# Tuning a helical minibinder against bacterial ribonuclease H

The binder covered a patch of bacterial ribonuclease H where short helices and the loops beside them present a mix of aromatic, polar and charged side chains. It was a 76-residue minibinder that lay against this surface mainly through its first helix.

Target sequence: MSHVIIHTDGACKGNPGPGGWGAILQTGGGHEKELWGGEPLTTNNRMELMGAIMALEALTRPCRVDLHTDSKYVMQGITEWIRGWKARGWKTADKKPVKNDDLWRRLDEARARHDVKWHWVKGHAGHALNERADQLANRGVEEMRAAR

Starting binder sequence: LIPGLTREEIDAIAQDLLPLLVEISDNGERDFDSTRGRLRRAGASPGLIASLNAAQAEFRATLARAKRIVEELRQQ

Predicted structure:
């Protein structure tokens, strides 16, 4: 099983507002892949989720993945809350859809294709790859603002 | 224990609240950080910056207390 190191980030101007996500995928032999994208009206948490989703979906076969995020929302969701969401059919106590359930379901499906280890990193702590992923997310934001 | 609620209902309430509290906490930290940057670029006094920092610390402490209360609810 191939080993991939992933760093993701999300950004949004306003909340809601134009947003972007970024990801860096590193494999053996020094190969890197940069991914980014944007949405014209979204939230920070949706873009944080999108970064992880798009990175994992870019993998064409089962991999051993070390995925890094600075999002406590993503980290706690995938490690703590997702079991309860699945057990309750992705509904809140009031029988409304769990917030961002569309992306949480997508993330759950994407991570299930791989052996994923999740790592939280503190933002602004000088992590070079986290900073590069942040730059890619901001590129996505700027593309959405430029598109009018 | 809350009268009239089952353990399952209490767990569901906590499950709903924790992600919202995390989101509110994260959004608030971003907003304070953004506001501080804007104030510094505008030449705000060190005293005004210190007041904003104190408000952010109070916000952080309040959210931490709210999260602890919800976690406590789950454990009963």
């Amino acid at each position: 099983m191939s080993h991939v190191i992933i760093h993701t980030d999300g950004a949004c101007k306003g909340n809601p507002g134009p947003g972007g996500w970024g990801a860096i995928l590193q494999t053996g032999g020094g190969h890197e892949k940069e991914l980014w994208g944007g949405e014209p009206l979204t939230t920070n948490n949706r873009m944080e989720l999108m970064g992880a989703i798009m990175a994992l979906e870019a993998l064409t076969r089962p991999c051993r993945v070390d995925l890094h995020t600075d999002s406590k929302y993503v980290m706690q969701g995938i490690t703590e809350w997702i079991r309860g969401w699945k057990a309750r059919g992705w509904k809140t106590a009031d029988k409304k859809p769990v917030k961002n359930d569309d992306l949480w379901r997508r993330l759950d499906e994407a991570r299930a294709r791989h052996d994923v280890k999740w790592h939280w990193v503190k933002g602004h702590a000088g992590h070079a790859l986290n900073e590069r992923a942040d730059q890619l997310a901001n590129r996505g934001v700027e593309e959405m603002r430029a598109a009018r | 224990l809350i009268p009239g609620l089952t353990r399952e209902e209490i767990d569901a309430i906590a499950q709903d609240l924790l992600p919202l509290l995390v989101e509110i906490s994260d959004n608030g930290e971003r907003d304070f950080d953004s506001t501080r940057g804007r104030l510094r670029r505008a030449g705000a006094s060190p005293g005004l910056i210190a007041s904003l920092n104190a408000a952010q610390a109070e916000f952080r402490a309040t959210l931490a207390r709210a999260k602890r209360i919800v976690e406590e609810l789950r454990q009963q």

In the starting model, binder Gln15, Leu18, Pro19 and Val22 gathered around target Trp81, with the target's Lys72, Tyr73, Gly84 and Trp85 nearby. To one side, binder Ala12 and Asp16 met the target loop carrying Thr92 and Ala93. To the other, binder Glu23, Asn27 and Arg30 reached target Lys99, Asn15 and Asn44, respectively.

All structures and binding effects here were computed, not measured. Each trial made a mutation in the working design, the best-ranked binder up to that point, and was compared with it.

## 1. Pro19Ala

Pro19Ala was predicted to be neutral. The binder's proline had rested against target Trp81 and Trp85, whereas alanine reached only Trp81. Binder Leu18 also lost touch with Trp81, while binder Gln15 gained a hydrogen bond to target Arg88. These changes may have offset one another, and the working design kept its proline.

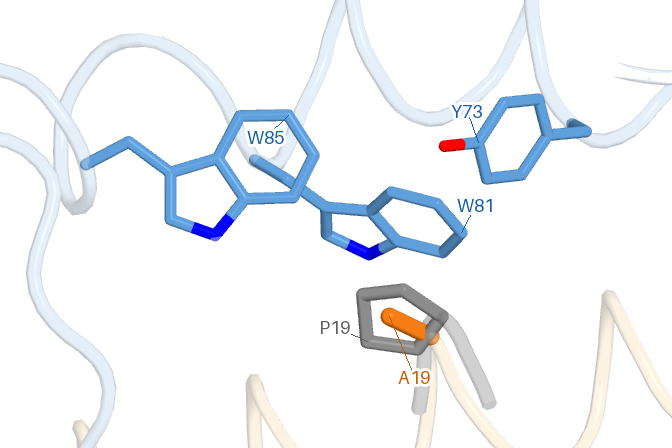
Pro19Ala beside target Tyr73, Trp81 and Trp85, with the old side chain in gray, the new one in orange and target residues in blue. In every panel, a dashed line is a polar contact in that particular model; the text follows the consensus of the predictions, so the two can differ.

## 2. Leu20Met

Leu20Met left the ranking essentially unchanged and was not adopted. Although position 20 lay in the binder's first helix, neither hydrophobic side chain made lasting contact with the target.

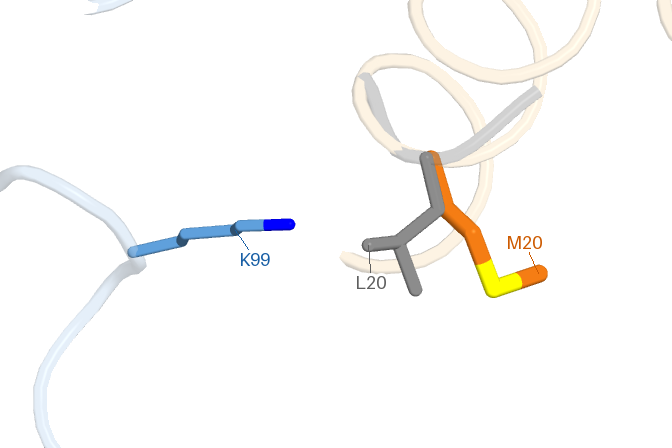
Leu20Met, shown with target Lys99.

## 3. Val22Tyr

Predicted affinity stayed about level with Val22Tyr. Valine had nestled among target Lys72, Tyr73 and Trp81. Tyrosine kept Lys72 and Trp81 but traded Tyr73 for Gln76, and the hydrogen bond from binder Asn27 to target Asn15 disappeared. The site apparently had room for a ring without rewarding it, so valine stayed.

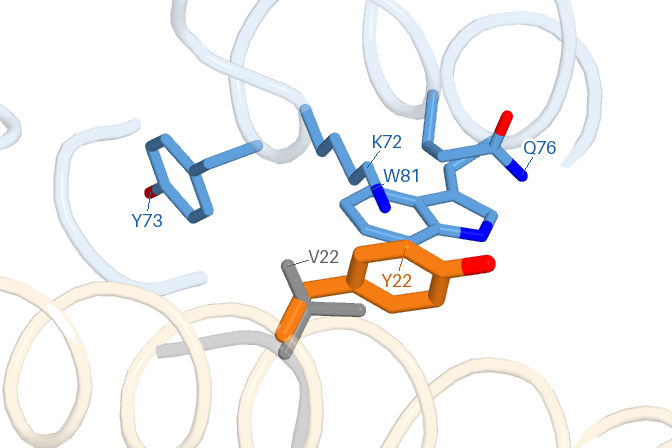
Val22Tyr among target Lys72, Tyr73, Gln76 and Trp81.

## 4. Asp26Asn

Asp26Asn ranked far worse and was discarded. The binder's aspartate had only grazed target Lys72 and Tyr73, yet with asparagine the complex could no longer be modelled reliably. The two side chains are nearly the same size, which suggested that the negative charge mattered even with so little direct contact.

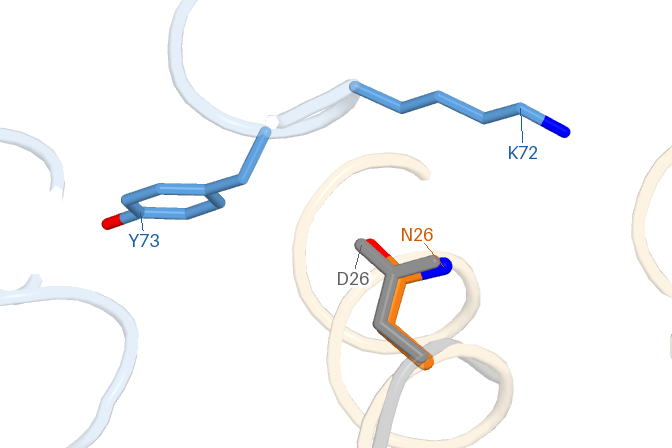
Asp26Asn near target Lys72 and Tyr73, with the variant laid onto the earlier design's pose.

## 5. Pro19Tyr

Pro19Tyr was predicted to be strongly deleterious. Proline had fitted against target Trp81 and Trp85, but the tyrosine variant found no dependable placement on the target. Since alanine had been tolerated, the likely problem was the bulk of the new ring more than the loss of proline. The mutation was dropped.

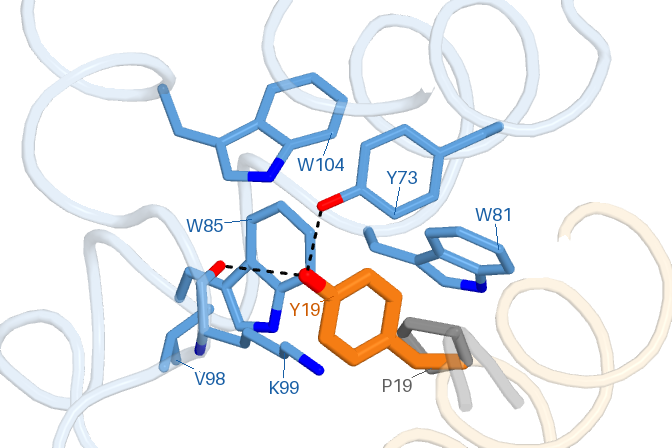
Pro19Tyr with target Tyr73, Trp81, Trp85, Val98, Lys99 and Trp104.

## 6. Arg30Gln

With Arg30Gln, predicted affinity was lower, and the working design was unchanged. The binder's arginine had leaned against target Asn44, which glutamine only brushed. The shorter, uncharged side chain probably lacked the reach to hold this end of the interface.

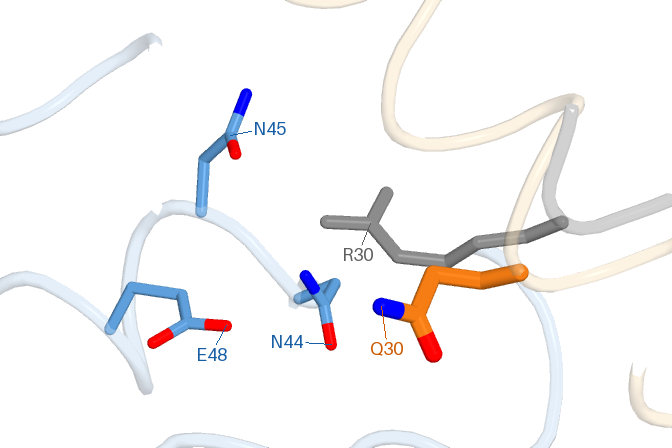
Arg30Gln near target Asn44, Asn45 and Glu48.

## 7. Leu18Tyr

Leu18Tyr ranked far below the working design and was set aside. Leucine had lain against target Trp81, whereas the tyrosine variant gave no trustworthy binding arrangement. Aromatic rings can pair well with tryptophan, but this one may have been too large for the space beside it.

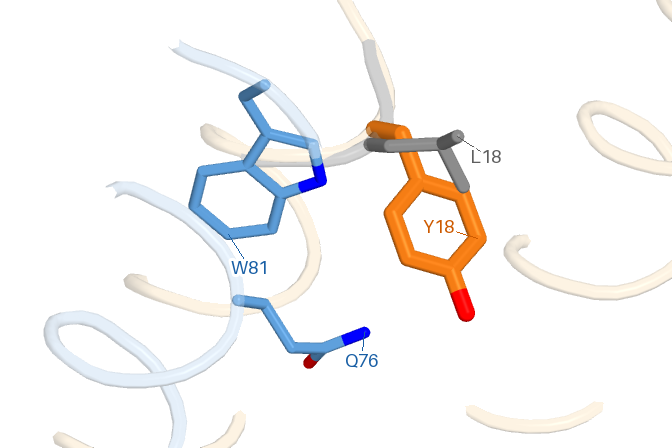
Leu18Tyr beside target Gln76 and Trp81.

## 8. Arg30Ser

Arg30Ser was predicted to be deleterious and was not kept. Arginine's contact with target Asn44 was lost, and serine found no stable partner. Both replacements at this binder position shortened the side chain and removed its charge, so length, charge or both could explain the preference for arginine.

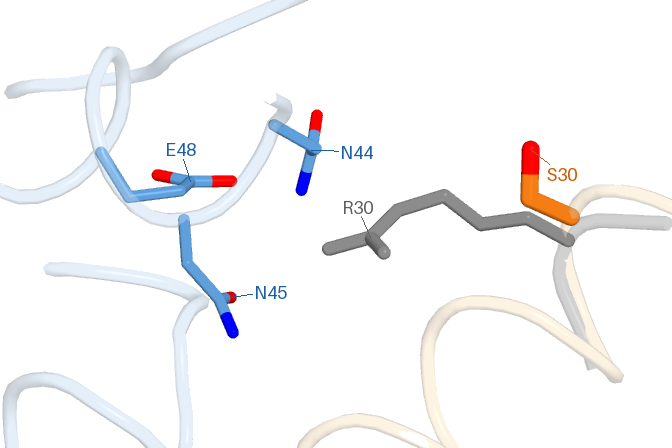
Arg30Ser near target Asn44, Asn45 and Glu48.

## 9. Glu23Asp

Glu23Asp ranked worse, so glutamate remained. It had formed a salt bridge with target Lys99, while aspartate hydrogen-bonded to target Asn45 instead. Elsewhere, binder Asp26 gained a hydrogen bond to the backbone of target Tyr73, and binder Asn27 lost its bond to target Asn15. Aspartate has the same charge but is one methylene shorter, and the new bonds apparently did not make up for what was lost.

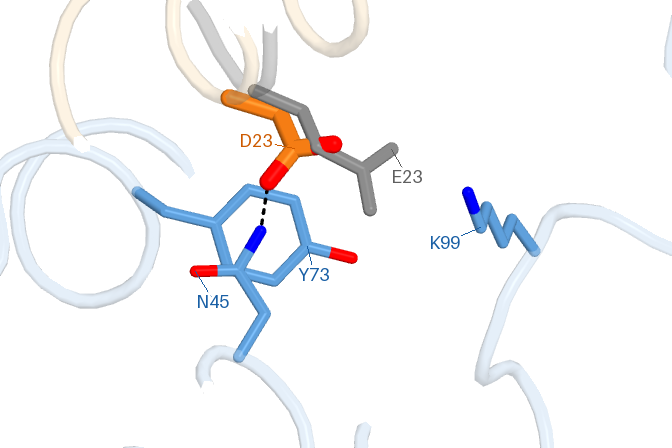
Glu23Asp with target Asn45, Tyr73 and Lys99.

## 10. Asp26Glu

Asp26Glu was predicted to be beneficial and became part of the working design. Where aspartate had scarcely met the target, glutamate hydrogen-bonded to the backbone of Lys72 and Tyr73 and lay against Lys72. These target residues sit at the start of a helix, where exposed backbone NH groups commonly welcome a carboxylate. The extra methylene probably brought the charge within comfortable reach.

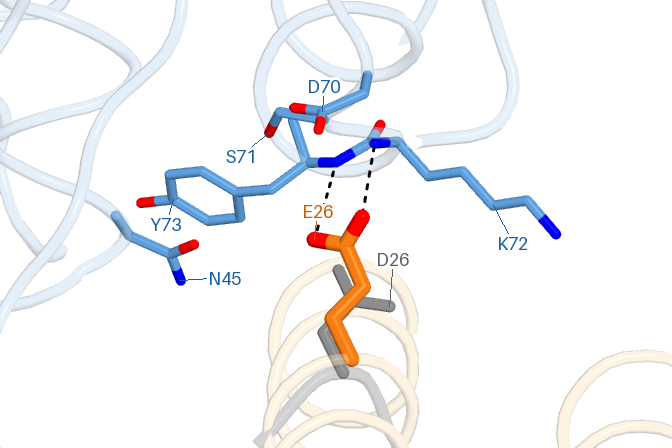
Asp26Glu with target Asn45, Asp70, Ser71, Lys72 and Tyr73.

## 11. Glu23Tyr

Predicted affinity was much lower with Glu23Tyr, which was rejected. In the working design, binder Glu23 now hydrogen-bonded to target Asn45 as well as pairing with Lys99. With tyrosine, the binder's position became uncertain. Taken with the aspartate result, this suggested that the site needed both a negative charge and the length to deliver it.

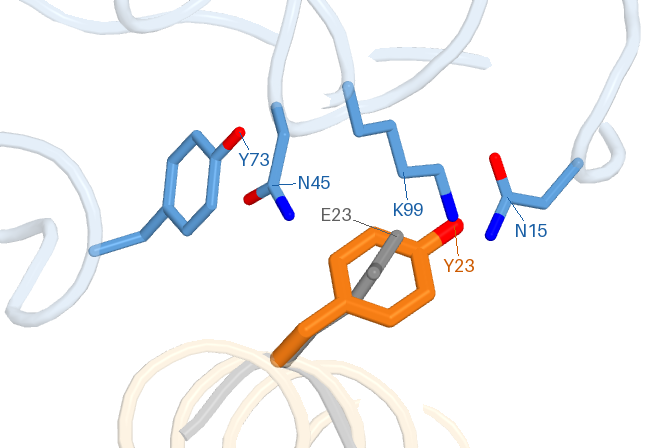
Glu23Tyr near target Asn15, Asn45, Tyr73 and Lys99, with the variant laid onto the earlier design's pose.

## 12. Ala12Lys

Ala12Lys ranked worse, and alanine was retained. Both the old and the new binder residue touched target Arg88, so the contacts alone did not explain the drop. One possibility was repulsion between the added positive charge and that arginine.

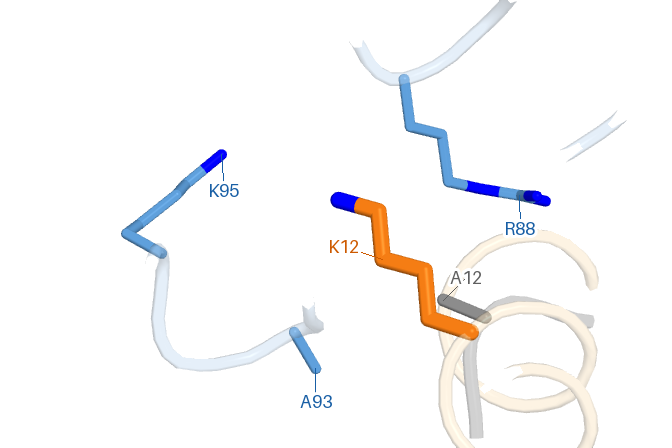
Ala12Lys near target Arg88, Ala93 and Lys95.

## 13. Glu26Arg

Glu26Arg was predicted to be highly deleterious and went no further. Glutamate had engaged the backbone of target Lys72 and Tyr73, but the arginine variant yielded no credible complex. Arginine cannot accept those hydrogen bonds, and it would bring a positive charge toward Lys72. As with asparagine, the result pointed to a need for an acid at binder position 26.

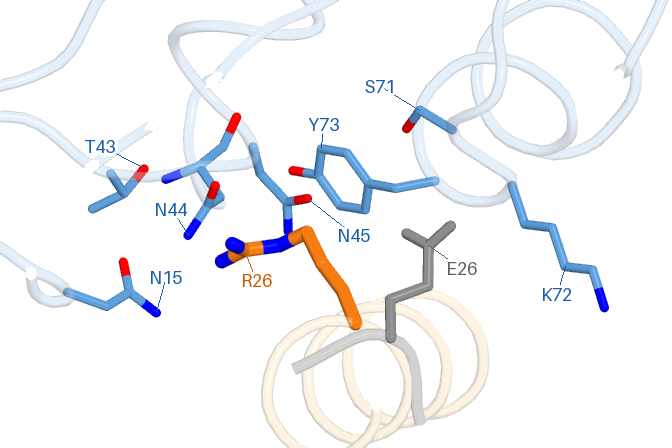
Glu26Arg near target Asn15, Thr43, Asn44, Asn45, Ser71, Lys72 and Tyr73, with the variant laid onto the earlier design's pose.

## 14. Leu18Asp

Leu18Asp raised predicted affinity and was carried forward alongside Glu26. Aspartate lay against target Trp81, just as leucine had. Binder Ala12 gained contact with target Ala93, binder Gln15 left target Trp85, and binder Glu71 in the second helix no longer sat close to the like-charged target Glu80. Relief of that repulsion may have helped, though the contacts offered no clear cause. With tyrosine faring badly here, a compact side chain seemed to suit the position.

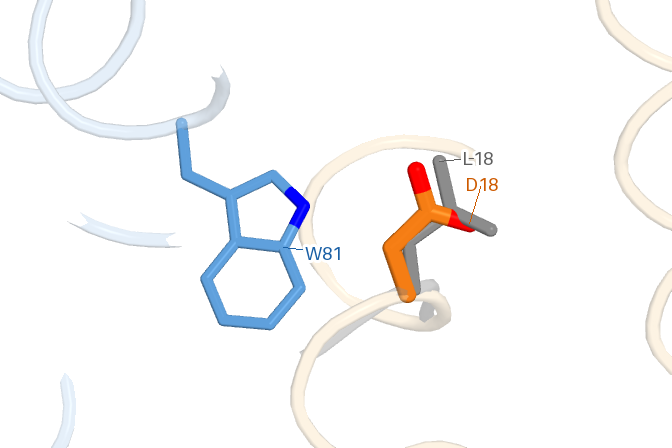
Leu18Asp beside target Trp81.

## 15. Asp16Ile

Asp16Ile ranked much worse and was abandoned. The binder's aspartate had rested against target Thr92 and hydrogen-bonded to the backbone of Ala93. With isoleucine, no convincing docked structure emerged. A hydrocarbon side chain cannot satisfy a backbone polar group, so the mutation probably removed an anchor on this loop.

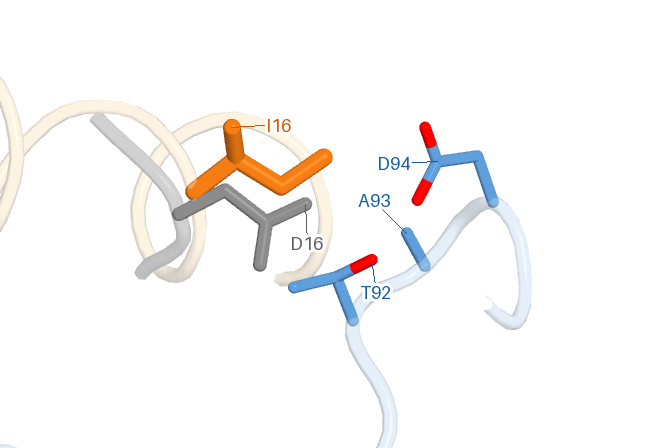
Asp16Ile with target Thr92, Ala93 and Asp94.

## 16. Pro19Val

Predicted affinity was higher with Pro19Val, which joined Asp18 and Glu26 in the working design. Valine kept proline's contact with target Trp81 but not with Trp85. Binder Gln15 settled against Trp81 and away from target Gly84. Binder Asp18 gained a hydrogen bond to Trp81, although it also came near the like-charged target Glu80.

Valine may have offered a useful size between alanine and tyrosine, letting its neighbours fit more closely around the tryptophan. That comparison was only suggestive, because the other two had been tested before Asp18 and Glu26 were present.

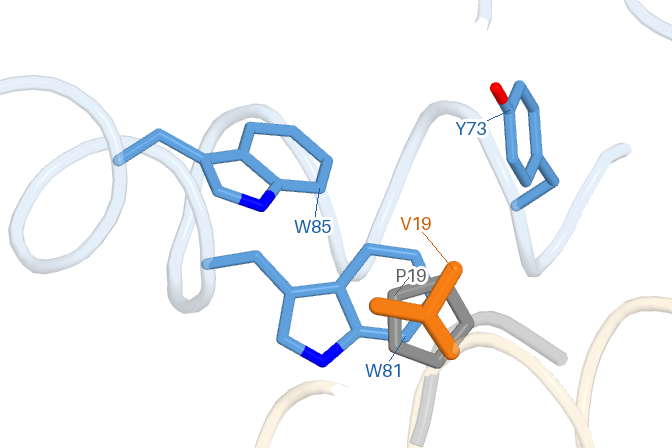
Pro19Val beside target Tyr73, Trp81 and Trp85.

## 17. Pro46Glu

Pro46Glu was predicted to be neutral and was not taken up. This position lay in the binder's second helix, and neither proline nor glutamate engaged the target, leaving the added charge without a partner across the interface.

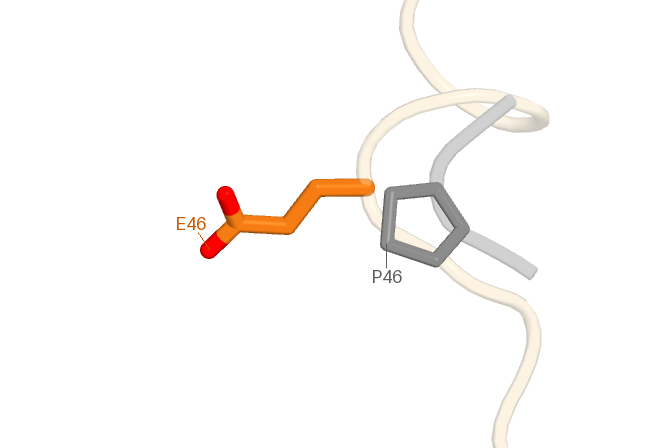
Pro46Glu, with no target residue close enough to be drawn.

## 18. Ile69Val

Ile69Val ranked about the same as the working design, which kept isoleucine. The mutation trimmed a methyl group from a second-helix residue that made no consistent target contact before or after.

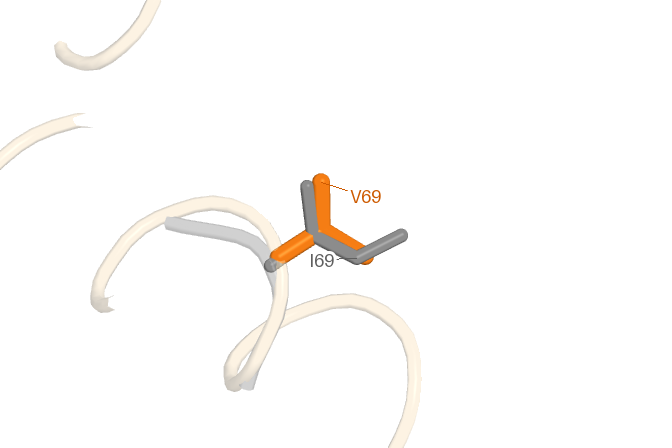
Ile69Val, with no target residue near enough to show.

## 19. Lys67Asn

Lys67Asn made little difference to predicted affinity, and lysine stayed. Neither side chain at this second-helix position held a contact with the target, so the lost positive charge apparently mattered little to the interface.

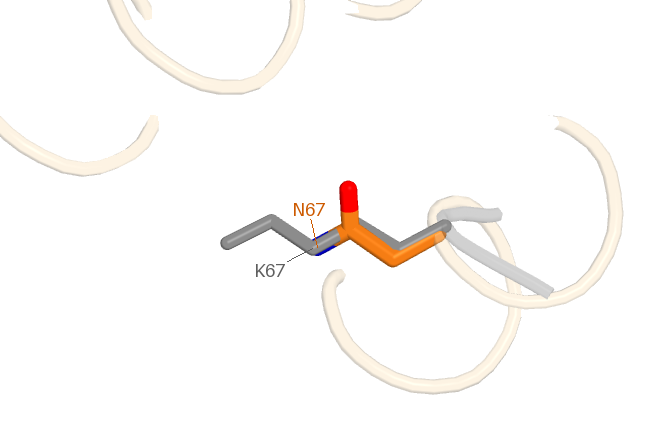
Lys67Asn, with no target residue within drawing range.

## The resulting design and what the target favors

The best design carried Leu18Asp/Pro19Val/Asp26Glu. It ranked far better than the starting binder, and its interface was predicted with confidence.

Final binder sequence: LIPGLTREEIDAIAQDLDVLLVEISENGERDFDSTRGRLRRAGASPGLIASLNAAQAEFRATLARAKRIVEELRQQ

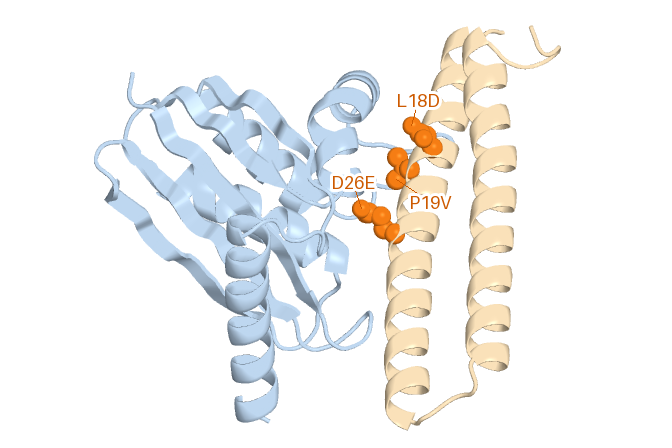
The whole final complex, with the target in pale blue, the binder in pale orange and the side chains that differ from the start as orange spheres.

The predictions favored a first helix that surrounded target Trp81 with modestly sized side chains. Binder Gln15 hydrogen-bonded to its backbone, Asp18 both touched it and hydrogen-bonded to it, and Val19 and Val22 supplied hydrophobic contact. Tyrosine was strongly disfavored at binder positions 18 and 19 and merely tolerated at 22.

Around this centre, the models favored acids of suitable length. Binder Glu26 reached the backbone of target Lys72 and Tyr73, Glu23 paired with target Lys99 while resting against Tyr73, and Asp16 held the loop at target Thr92 and Ala93. Glutamate outranked aspartate at both 23 and 26, and every non-acidic replacement tried at 16, 23 or 26 ranked far worse.

At the edges, the predictions preferred binder Ala12 to lysine beside target Arg88, and the long binder Arg30 to glutamine or serine against target Asn44. Binder Arg74 also formed a salt bridge with target Glu80 in the final model, though no mutation tested its worth. Changes at binder positions 20, 46, 67 and 69, which lacked lasting target contacts, were neutral. Overall, the predictions favored compact residues around Trp81 and well-placed carboxylates on either side, and they argued against crowding the tryptophan or giving up the acids at 16, 23 and 26.